Designing an antibody Fv against a DUF7718 domain

How can antibody loops grip a surface where opposite charges sit close together among nonpolar side chains? That is the problem posed by this site on a DUF7718 domain-containing protein from Chloroflexota. Built mostly from strands, it offers arginine, lysine and aspartate, exposed backbone, and hydrophobic patches. The structures and outcomes described here come from a structural model and are plausible predictions that no experiment has checked.

Target sequence: MKERGRILRFVVQLEVYLEDIWTPVTRYDNAHRFVHRDDIRPDGTQIKTPPMAFASNEDAFNFALRDLRVNYSFYIERYRQWKRI

Starting design: VH: EVQLQESGPSLVKPSQTLSLTCSVTGDSVSRGYWSWIRKFPGNKLEYMGYIRSFDRTNYHPSLKSRISITRDTSKNQHYLQLSSVTTEDTATYYCANNDLDYWGEGTLVTVSA VL: DIVLTQSPATLSVTPGDSVSLSCRASQSVETSLHWYQQKSHESPRLLIKYASTLESGIPSRFSGSGSGTDFTLSINSVETEDFGMYFCQQVYITPETFGGGTKLEIK

In silico complex, binder last:
Amino acid sequence: MKERGRILRFVVQLEVYLEDIWTPVTRYDNAHRFVHRDDIRPDGTQIKTPPMAFASNEDAFNFALRDLRVNYSFYIERYRQWKRI
Amino acid sequence: EVQLQESGPSLVKPSQTLSLTCSVTGDSVSRGYWSWIRKFPGNKLEYMGYIRSFDRTNYHPSLKSRISITRDTSKNQHYLQLSSVTTEDTATYYCANNDLDYWGEGTLVTVSA
Amino acid sequence: DIVLTQSPATLSVTPGDSVSLSCRASQSVETSLHWYQQKSHESPRLLIKYASTLESGIPSRFSGSGSGTDFTLSINSVETEDFGMYFCQQVYITPETFGGGTKLEIK
Repeated sequence: MKERGRILRFVVQLEVYLEDIWTPVTRYDNAHRFVHRDDIRPDGTQIKTPPMAFASNEDAFNFALRDLRVNYSFYIERYRQWKRI
Repeated sequence: EVQLQESGPSLVKPSQTLSLTCSVTGDSVSRGYWSWIRKFPGNKLEYMGYIRSFDRTNYHPSLKSRISITRDTSKNQHYLQLSSVTTEDTATYYCANNDLDYWGEGTLVTVSA
Repeated sequence: DIVLTQSPATLSVTPGDSVSLSCRASQSVETSLHWYQQKSHESPRLLIKYASTLESGIPSRFSGSGSGTDFTLSINSVETEDFGMYFCQQVYITPETFGGGTKLEIK
């Protein structure tokens, strides 16, 4: 969030507009050079990925943004399939 | 080397709020996850919740209405508050770091009239 | 919630024996399972991350295996310092849950 030429902490969250509310679907969050992805199910439970290590927080942030930009439709469709079950 | 130490009262009355402090040395509470875990009589462990980047929190669903985990980066501490306690909240409370590879010594909190 | 069932509840062994502790999950947790040791009057100590990754500083006599629902912690040639409680924890889906523990005790 803060800009001093270095990323210290970030959260990148994909949301979809469902039933008149922005609903979180997946989220990347860093923890000291490691990043975790949480896949959020309709009942509020979260599937957690193993941590991924990067050479820098900037690399981790760019990976998270790219993953969501490229794969957002997959994440959203998976959430919708979970919701129908 | 990361070290954690719990502090707070050892006896709390029913309906009161349990408040514990975790003091951290060797790392900054502004980074990563900071967790609270408790161990009930009979060796049952419960992961109560944790605080993450930007003070976002994840709580055990059974505790969500009563729990608050916060931090103070200027003191390098994180905190547990558990409201409306009952005797079933009697347990040893531990604070821990991101990957649960560093744990505090634990503090026994007894809830009794 | 994912239930982790550890067996046996108690293992009585002589130092030098090799042992295996079981953790079984009520549904797949892939490889997102950790193992902890807790000795009397101490806090838990992380041994194994993600089913099989040995934590830094843990003796090589400890190893972990398994995936999905069935996991094993193995101790090759138990030493006197290894007696105590052993817990598994799943970190696959919230809420993260622990098993009930296995007590490793001297015969």

Binder residues carry HC for the heavy chain or LC for the light chain, and residues without a prefix belong to the target. Numbering runs sequentially along each chain, not by an antibody scheme. Each candidate is compared with the template, the best design up to that point.

At the start, the heavy chain faces R9 to V11 and R27 to A31, while the light chain lies along T45 to K48 and reaches P50 and P51.

What does HC F54G, in CDR-H2, do to the design? The candidate ranks far lower. In the template, the phenylalanine rests against M1, R9, F10 and V11, and with glycine the model finds no reliable placement for the binder. Losing the ring probably leaves this patch uncovered, and glycine may also loosen the loop. The template is unchanged.

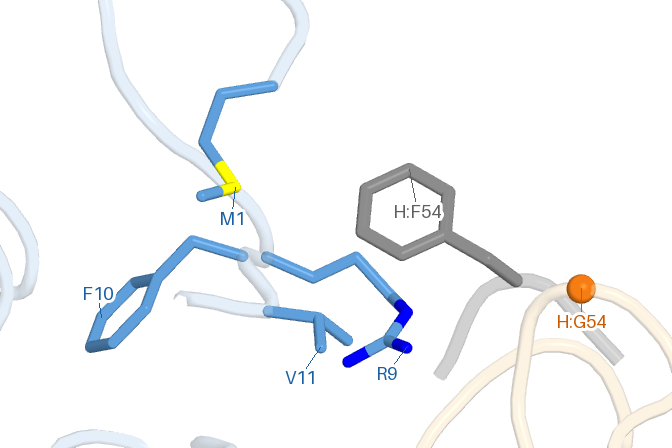
HC F54G beside target M1, R9, F10 and V11, with the old side chain in gray, the new one in orange and target residues in blue. Dashes in these pictures mark polar contacts in a single prediction; the text follows the consensus of the predictions, so the two can differ.

How does LC S32A fare in CDR-L1? It is computed to be strongly unfavorable. The serine only grazes K48 and P50, yet removing its hydroxyl leaves the arrangement of the complex uncertain. Such light contacts do not explain so large an effect. Serine stays.

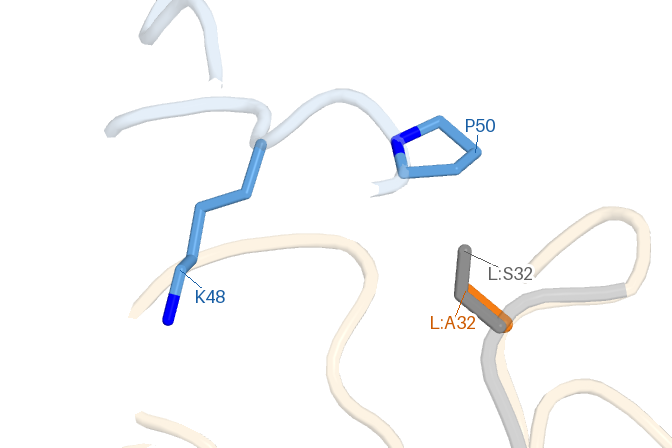
LC S32A with target K48 and P50.

What happens when HC Y33E, HC S53G, LC Y50L and LC Y92D are made together? The modelled interface deteriorates sharply, and the set is dropped. In the template, HC Y33 lies against A31, HC S53 hydrogen-bonds to D29 and the N30 backbone, LC Y50 covers P50 and P51, and LC Y92 meets I47 and the K48 backbone. The candidate has no dependable binding geometry. It sheds aromatic surface and a hydroxyl at once, so no single edit can be blamed.

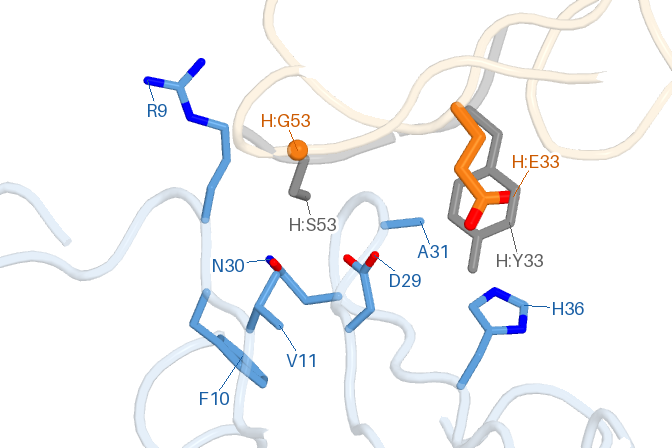
HC Y33E and HC S53G, laid onto the earlier design's pose, near target R9, D29, N30, A31 and H36.

Does HC R31D, a charge reversal in CDR-H1, change the ranking? The candidate ranks higher and becomes the template. Arginine hardly reaches H32, whereas aspartate settles against it. Salt bridges also appear from HC R52 to D38 and from HC R56 to D29. A short acidic side chain plausibly suits the neighborhood of H32 and the positive R9 better than a long basic one.

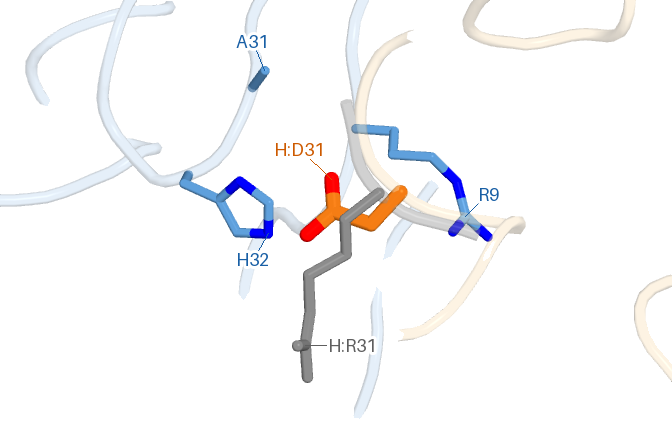
HC R31D with target R9, A31 and H32.

How does the design respond to LC Y92S in CDR-L3? It ranks lower, so tyrosine remains. Serine preserves the backbone-to-backbone hydrogen bond with K48 but gives up the contact with I47. Its neighbor LC I93 also loses touch with T45 and I47, although LC T94 gains contact with K48. The ring appears to supply nonpolar contact that backbone pairing cannot replace.

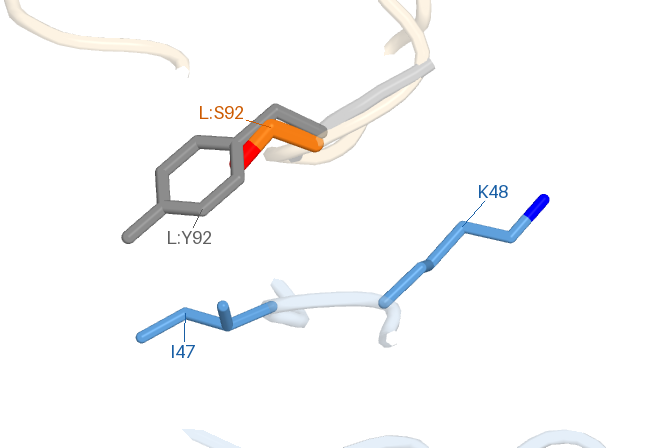
LC Y92S with target I47 and K48.

What about LC Y92E at the same position? The modelled interface deteriorates severely, and the edit is discarded. The tyrosine's contacts with I47 and K48 give way to a complex the model cannot settle on. Although K48 is positive, this position meets its backbone and the hydrocarbon of I47. Both replacements remove the ring, and glutamate probably adds the cost of a charge against a nonpolar surface.

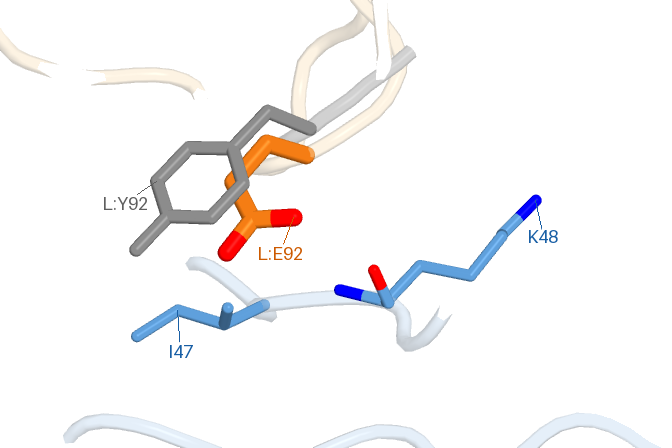
LC Y92E with target I47 and K48.

Where does HC S30Y, in CDR-H1, leave the design? It ranks about level with the template, which keeps its serine. Either residue hydrogen-bonds to R9 through its own backbone, and tyrosine adds contact with M1 and R9. Extra contact evidently does not guarantee a better design.

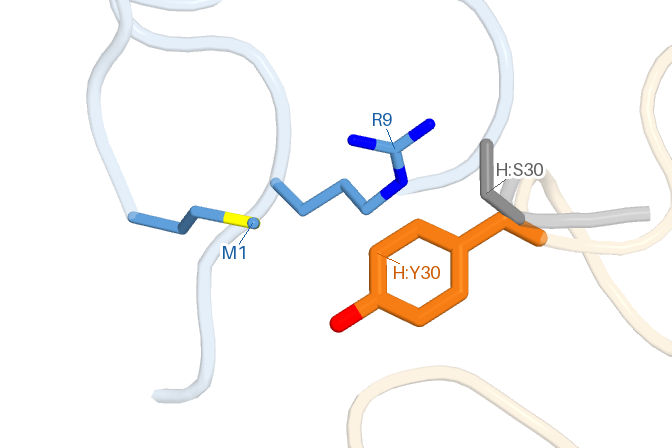
HC S30Y with target M1 and R9.

What follows from HC R52K in CDR-H2? The edit is computed to be roughly neutral and is not adopted. Lysine, like arginine, forms a salt bridge with D38 while sitting close to the like charge of R27. In this template, the positive charge seems to matter more than the group that carries it.

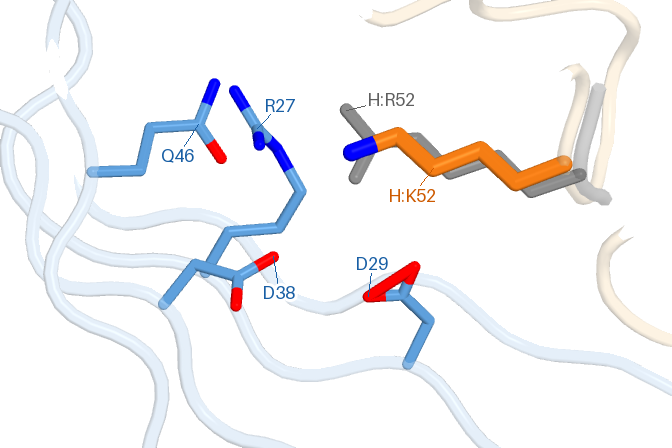
HC R52K with target R27, D29, D38 and Q46.

How does the neighboring edit HC S53N compare? It is computed to be favorable and is carried forward. In the current template, serine only brushes R9 and N30. Asparagine fits against R9 and D29 and hydrogen-bonds to D29 and N30, including the N30 backbone. Its amide reaches farther and can both donate and accept hydrogen bonds, which likely outweighs the loss of the salt bridges from HC R52 to D38 and HC R56 to D29.

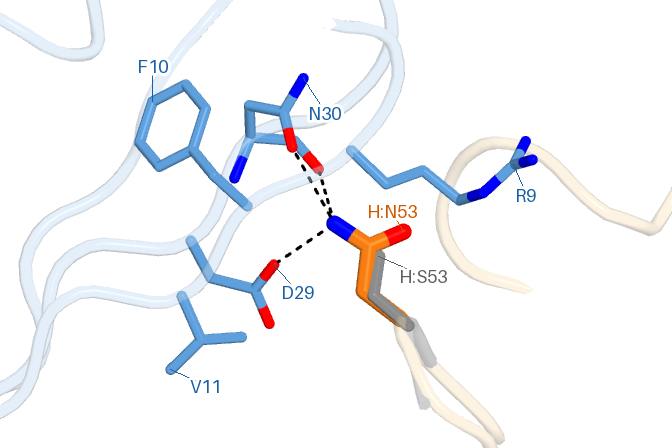
HC S53N with target R9, F10, V11, D29 and N30.

What does HC Y33E do on its own in CDR-H1? The modelled interface improves, and glutamate joins the template. The tyrosine had come to lie against D29, while glutamate just reaches K48. HC R56 now rests on R27 and regains its salt bridge with D29, and HC R52 no longer crowds R27. In exchange, HC D31 loses a salt bridge with R9 and HC N53 its hydrogen bond to D29. The benefit may come from this rearrangement more than from direct contact. The same edit belonged to the earlier rejected set, which shows how little a group's outcome says about each member.

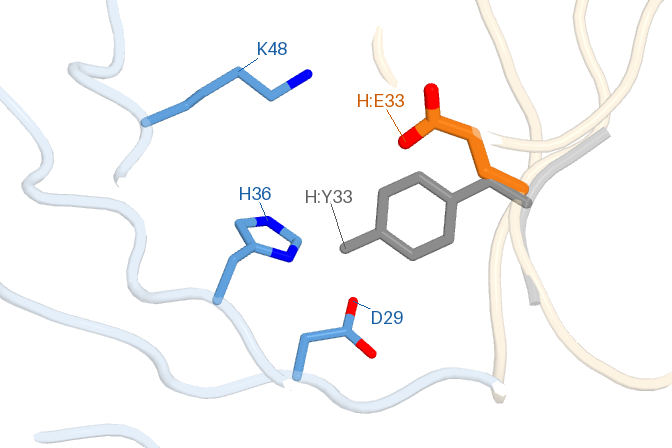
HC Y33E with target D29, H36 and K48.

Does HC S30A make a difference? The ranking is essentially unchanged, and serine is retained. Both side chains make only glancing contact with R9. Together with the tyrosine result, this suggests a tolerant position.

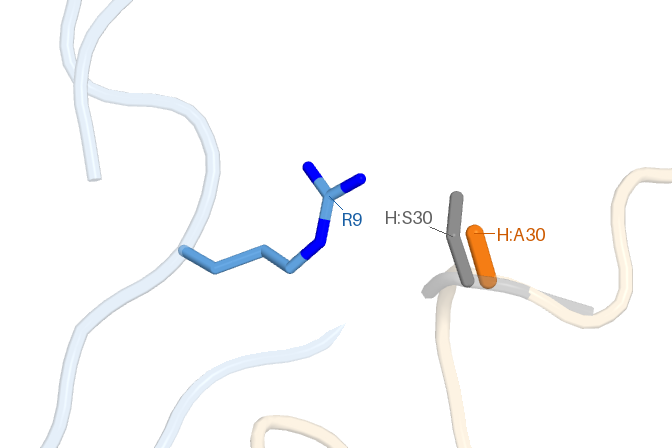
HC S30A with target R9.

What is the effect of HC D101E in CDR-H3? The candidate ranks lower and is set aside. Neither acid has a lasting contact with the target. Elsewhere, HC R56 loses its contact with R27, and HC R52 gains a salt bridge with D38 but moves near R27 again. The effect is presumably indirect, and the contacts do not establish its cause.

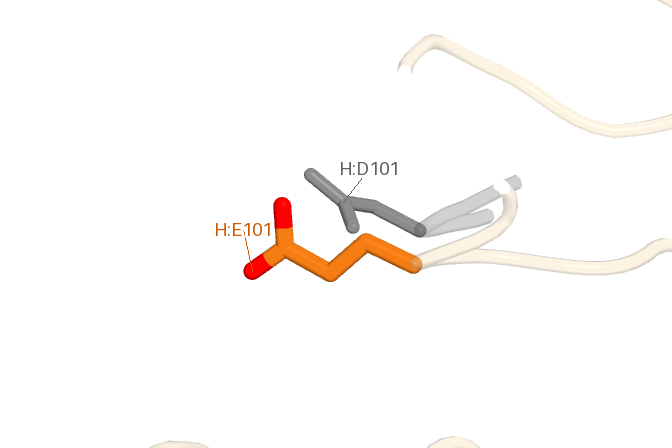
HC D101E, with no target residue close enough to be drawn.

And LC T31E, in CDR-L1? It ranks much the same, so the template stands. Neither threonine nor glutamate consistently touches the target. Hydrogen bonds appear from HC D31 to the H32 backbone and from HC R52 to H36, without a net benefit.

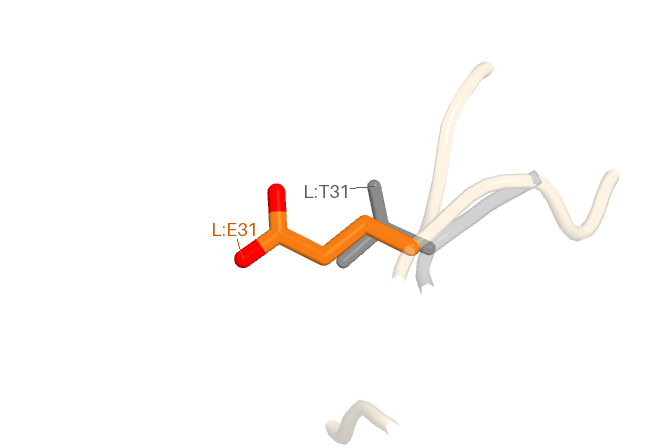
LC T31E, with no target residue near enough to be shown.

What comes of combining HC Y50T, HC N53Y, HC R56Y and HC N58D in CDR-H2? The combination is computed to be highly unfavorable, and none of it is kept. Tyrosine at HC 53 still meets R9 but lacks the hydrogen bond to the N30 backbone. Tyrosine at HC 56 gives up the arginine's contact with R27 and salt bridge with D29. HC 50 loses a faint touch on Q46, and HC D58 only skims R27 and Q46.

Beyond the edited positions, HC R52 loses its salt bridge with D29 and approaches K48, HC E33 sits near the like charge of D29, and HC D27 loses a hydrogen bond to H32. Stripping D29 of positive partners is a plausible cause, but the edits cannot be judged separately.

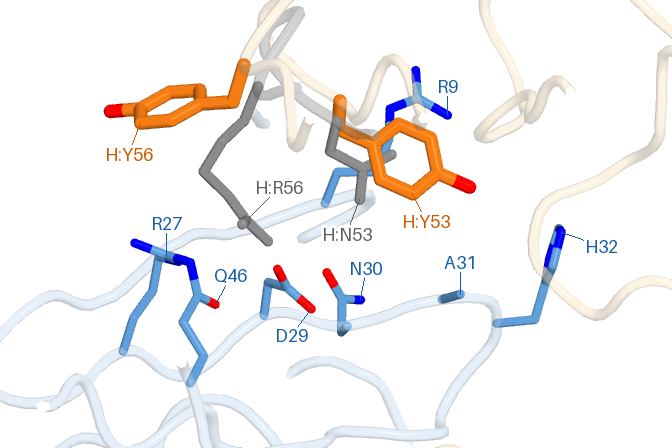
HC R56Y and HC N53Y with target R9, R27, D29, N30 and Q46.

How do HC S28D, HC D55G, HC D99E and LC E96F perform together? The candidate ranks higher, and all are carried forward. HC D28 lightly touches R9, which the serine did not reach. HC 55 has no persistent target contact before or after, and HC 99 loses a slight contact with P51. LC F96 merely grazes K48, giving up the glutamate's salt bridge, but HC E33 now forms one with that lysine. HC N53 also gains hydrogen bonds to D29 and N30. K48 thus changes partners, though the credit belongs to the set as a whole.

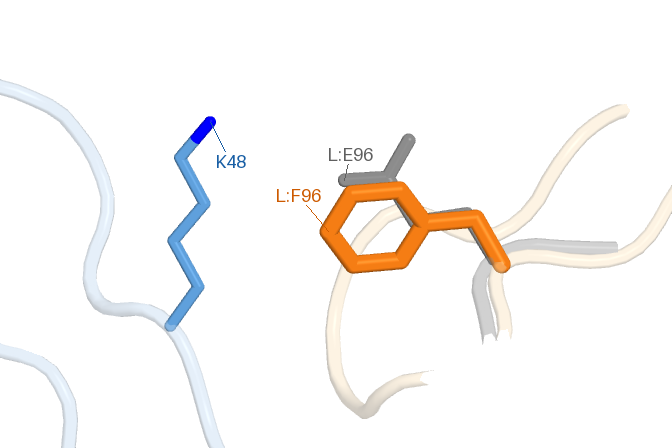
LC E96F with target K48.

This candidate is the best design overall. It ranks far above the start and has a confidently predicted interface, carrying HC S28D, HC R31D, HC Y33E, HC S53N, HC D55G, HC D99E and LC E96F.

Final design: VH: EVQLQESGPSLVKPSQTLSLTCSVTGDDVSDGEWSWIRKFPGNKLEYMGYIRNFGRTNYHPSLKSRISITRDTSKNQHYLQLSSVTTEDTATYYCANNELDYWGEGTLVTVSA VL: DIVLTQSPATLSVTPGDSVSLSCRASQSVETSLHWYQQKSHESPRLLIKYASTLESGIPSRFSGSGSGTDFTLSINSVETEDFGMYFCQQVYITPFTFGGGTKLEIK

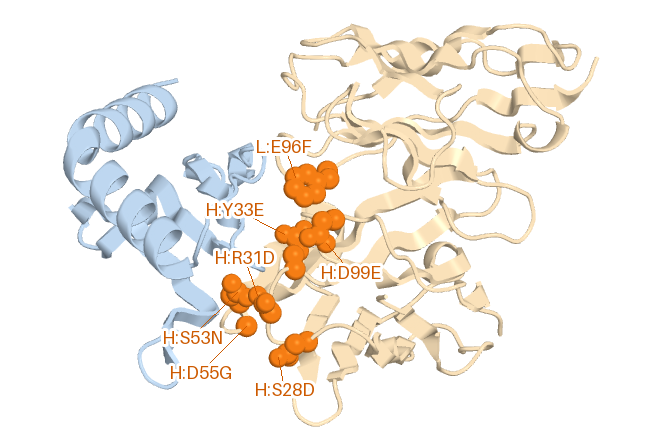
The whole final complex, with the target in pale blue, the binder in pale orange and side chains that differ from the start as orange spheres.

For this target, the predictions favor aromatic side chains at HC 54, against R9, F10 and V11, and at LC 92, against I47. LC Y50 covers the prolines, and CDR-L3 pairs with the backbone of Q46 and K48, although those features are not tested individually. Among polar positions, the predictions favor aspartate at HC 31 beside H32, asparagine at HC 53 for D29 and N30, and glutamate at HC 33 facing K48. The best design also keeps positive side chains at HC 52 and HC 56, near D29 and D38.

The predictions argue against removing the ring at HC 54 or LC 92, placing an acid against I47, or leaving D29 without positive partners. They also favor keeping LC S32 and HC D101, for reasons the contacts leave open, while HC 30 and LC 31 tolerate the replacements tried.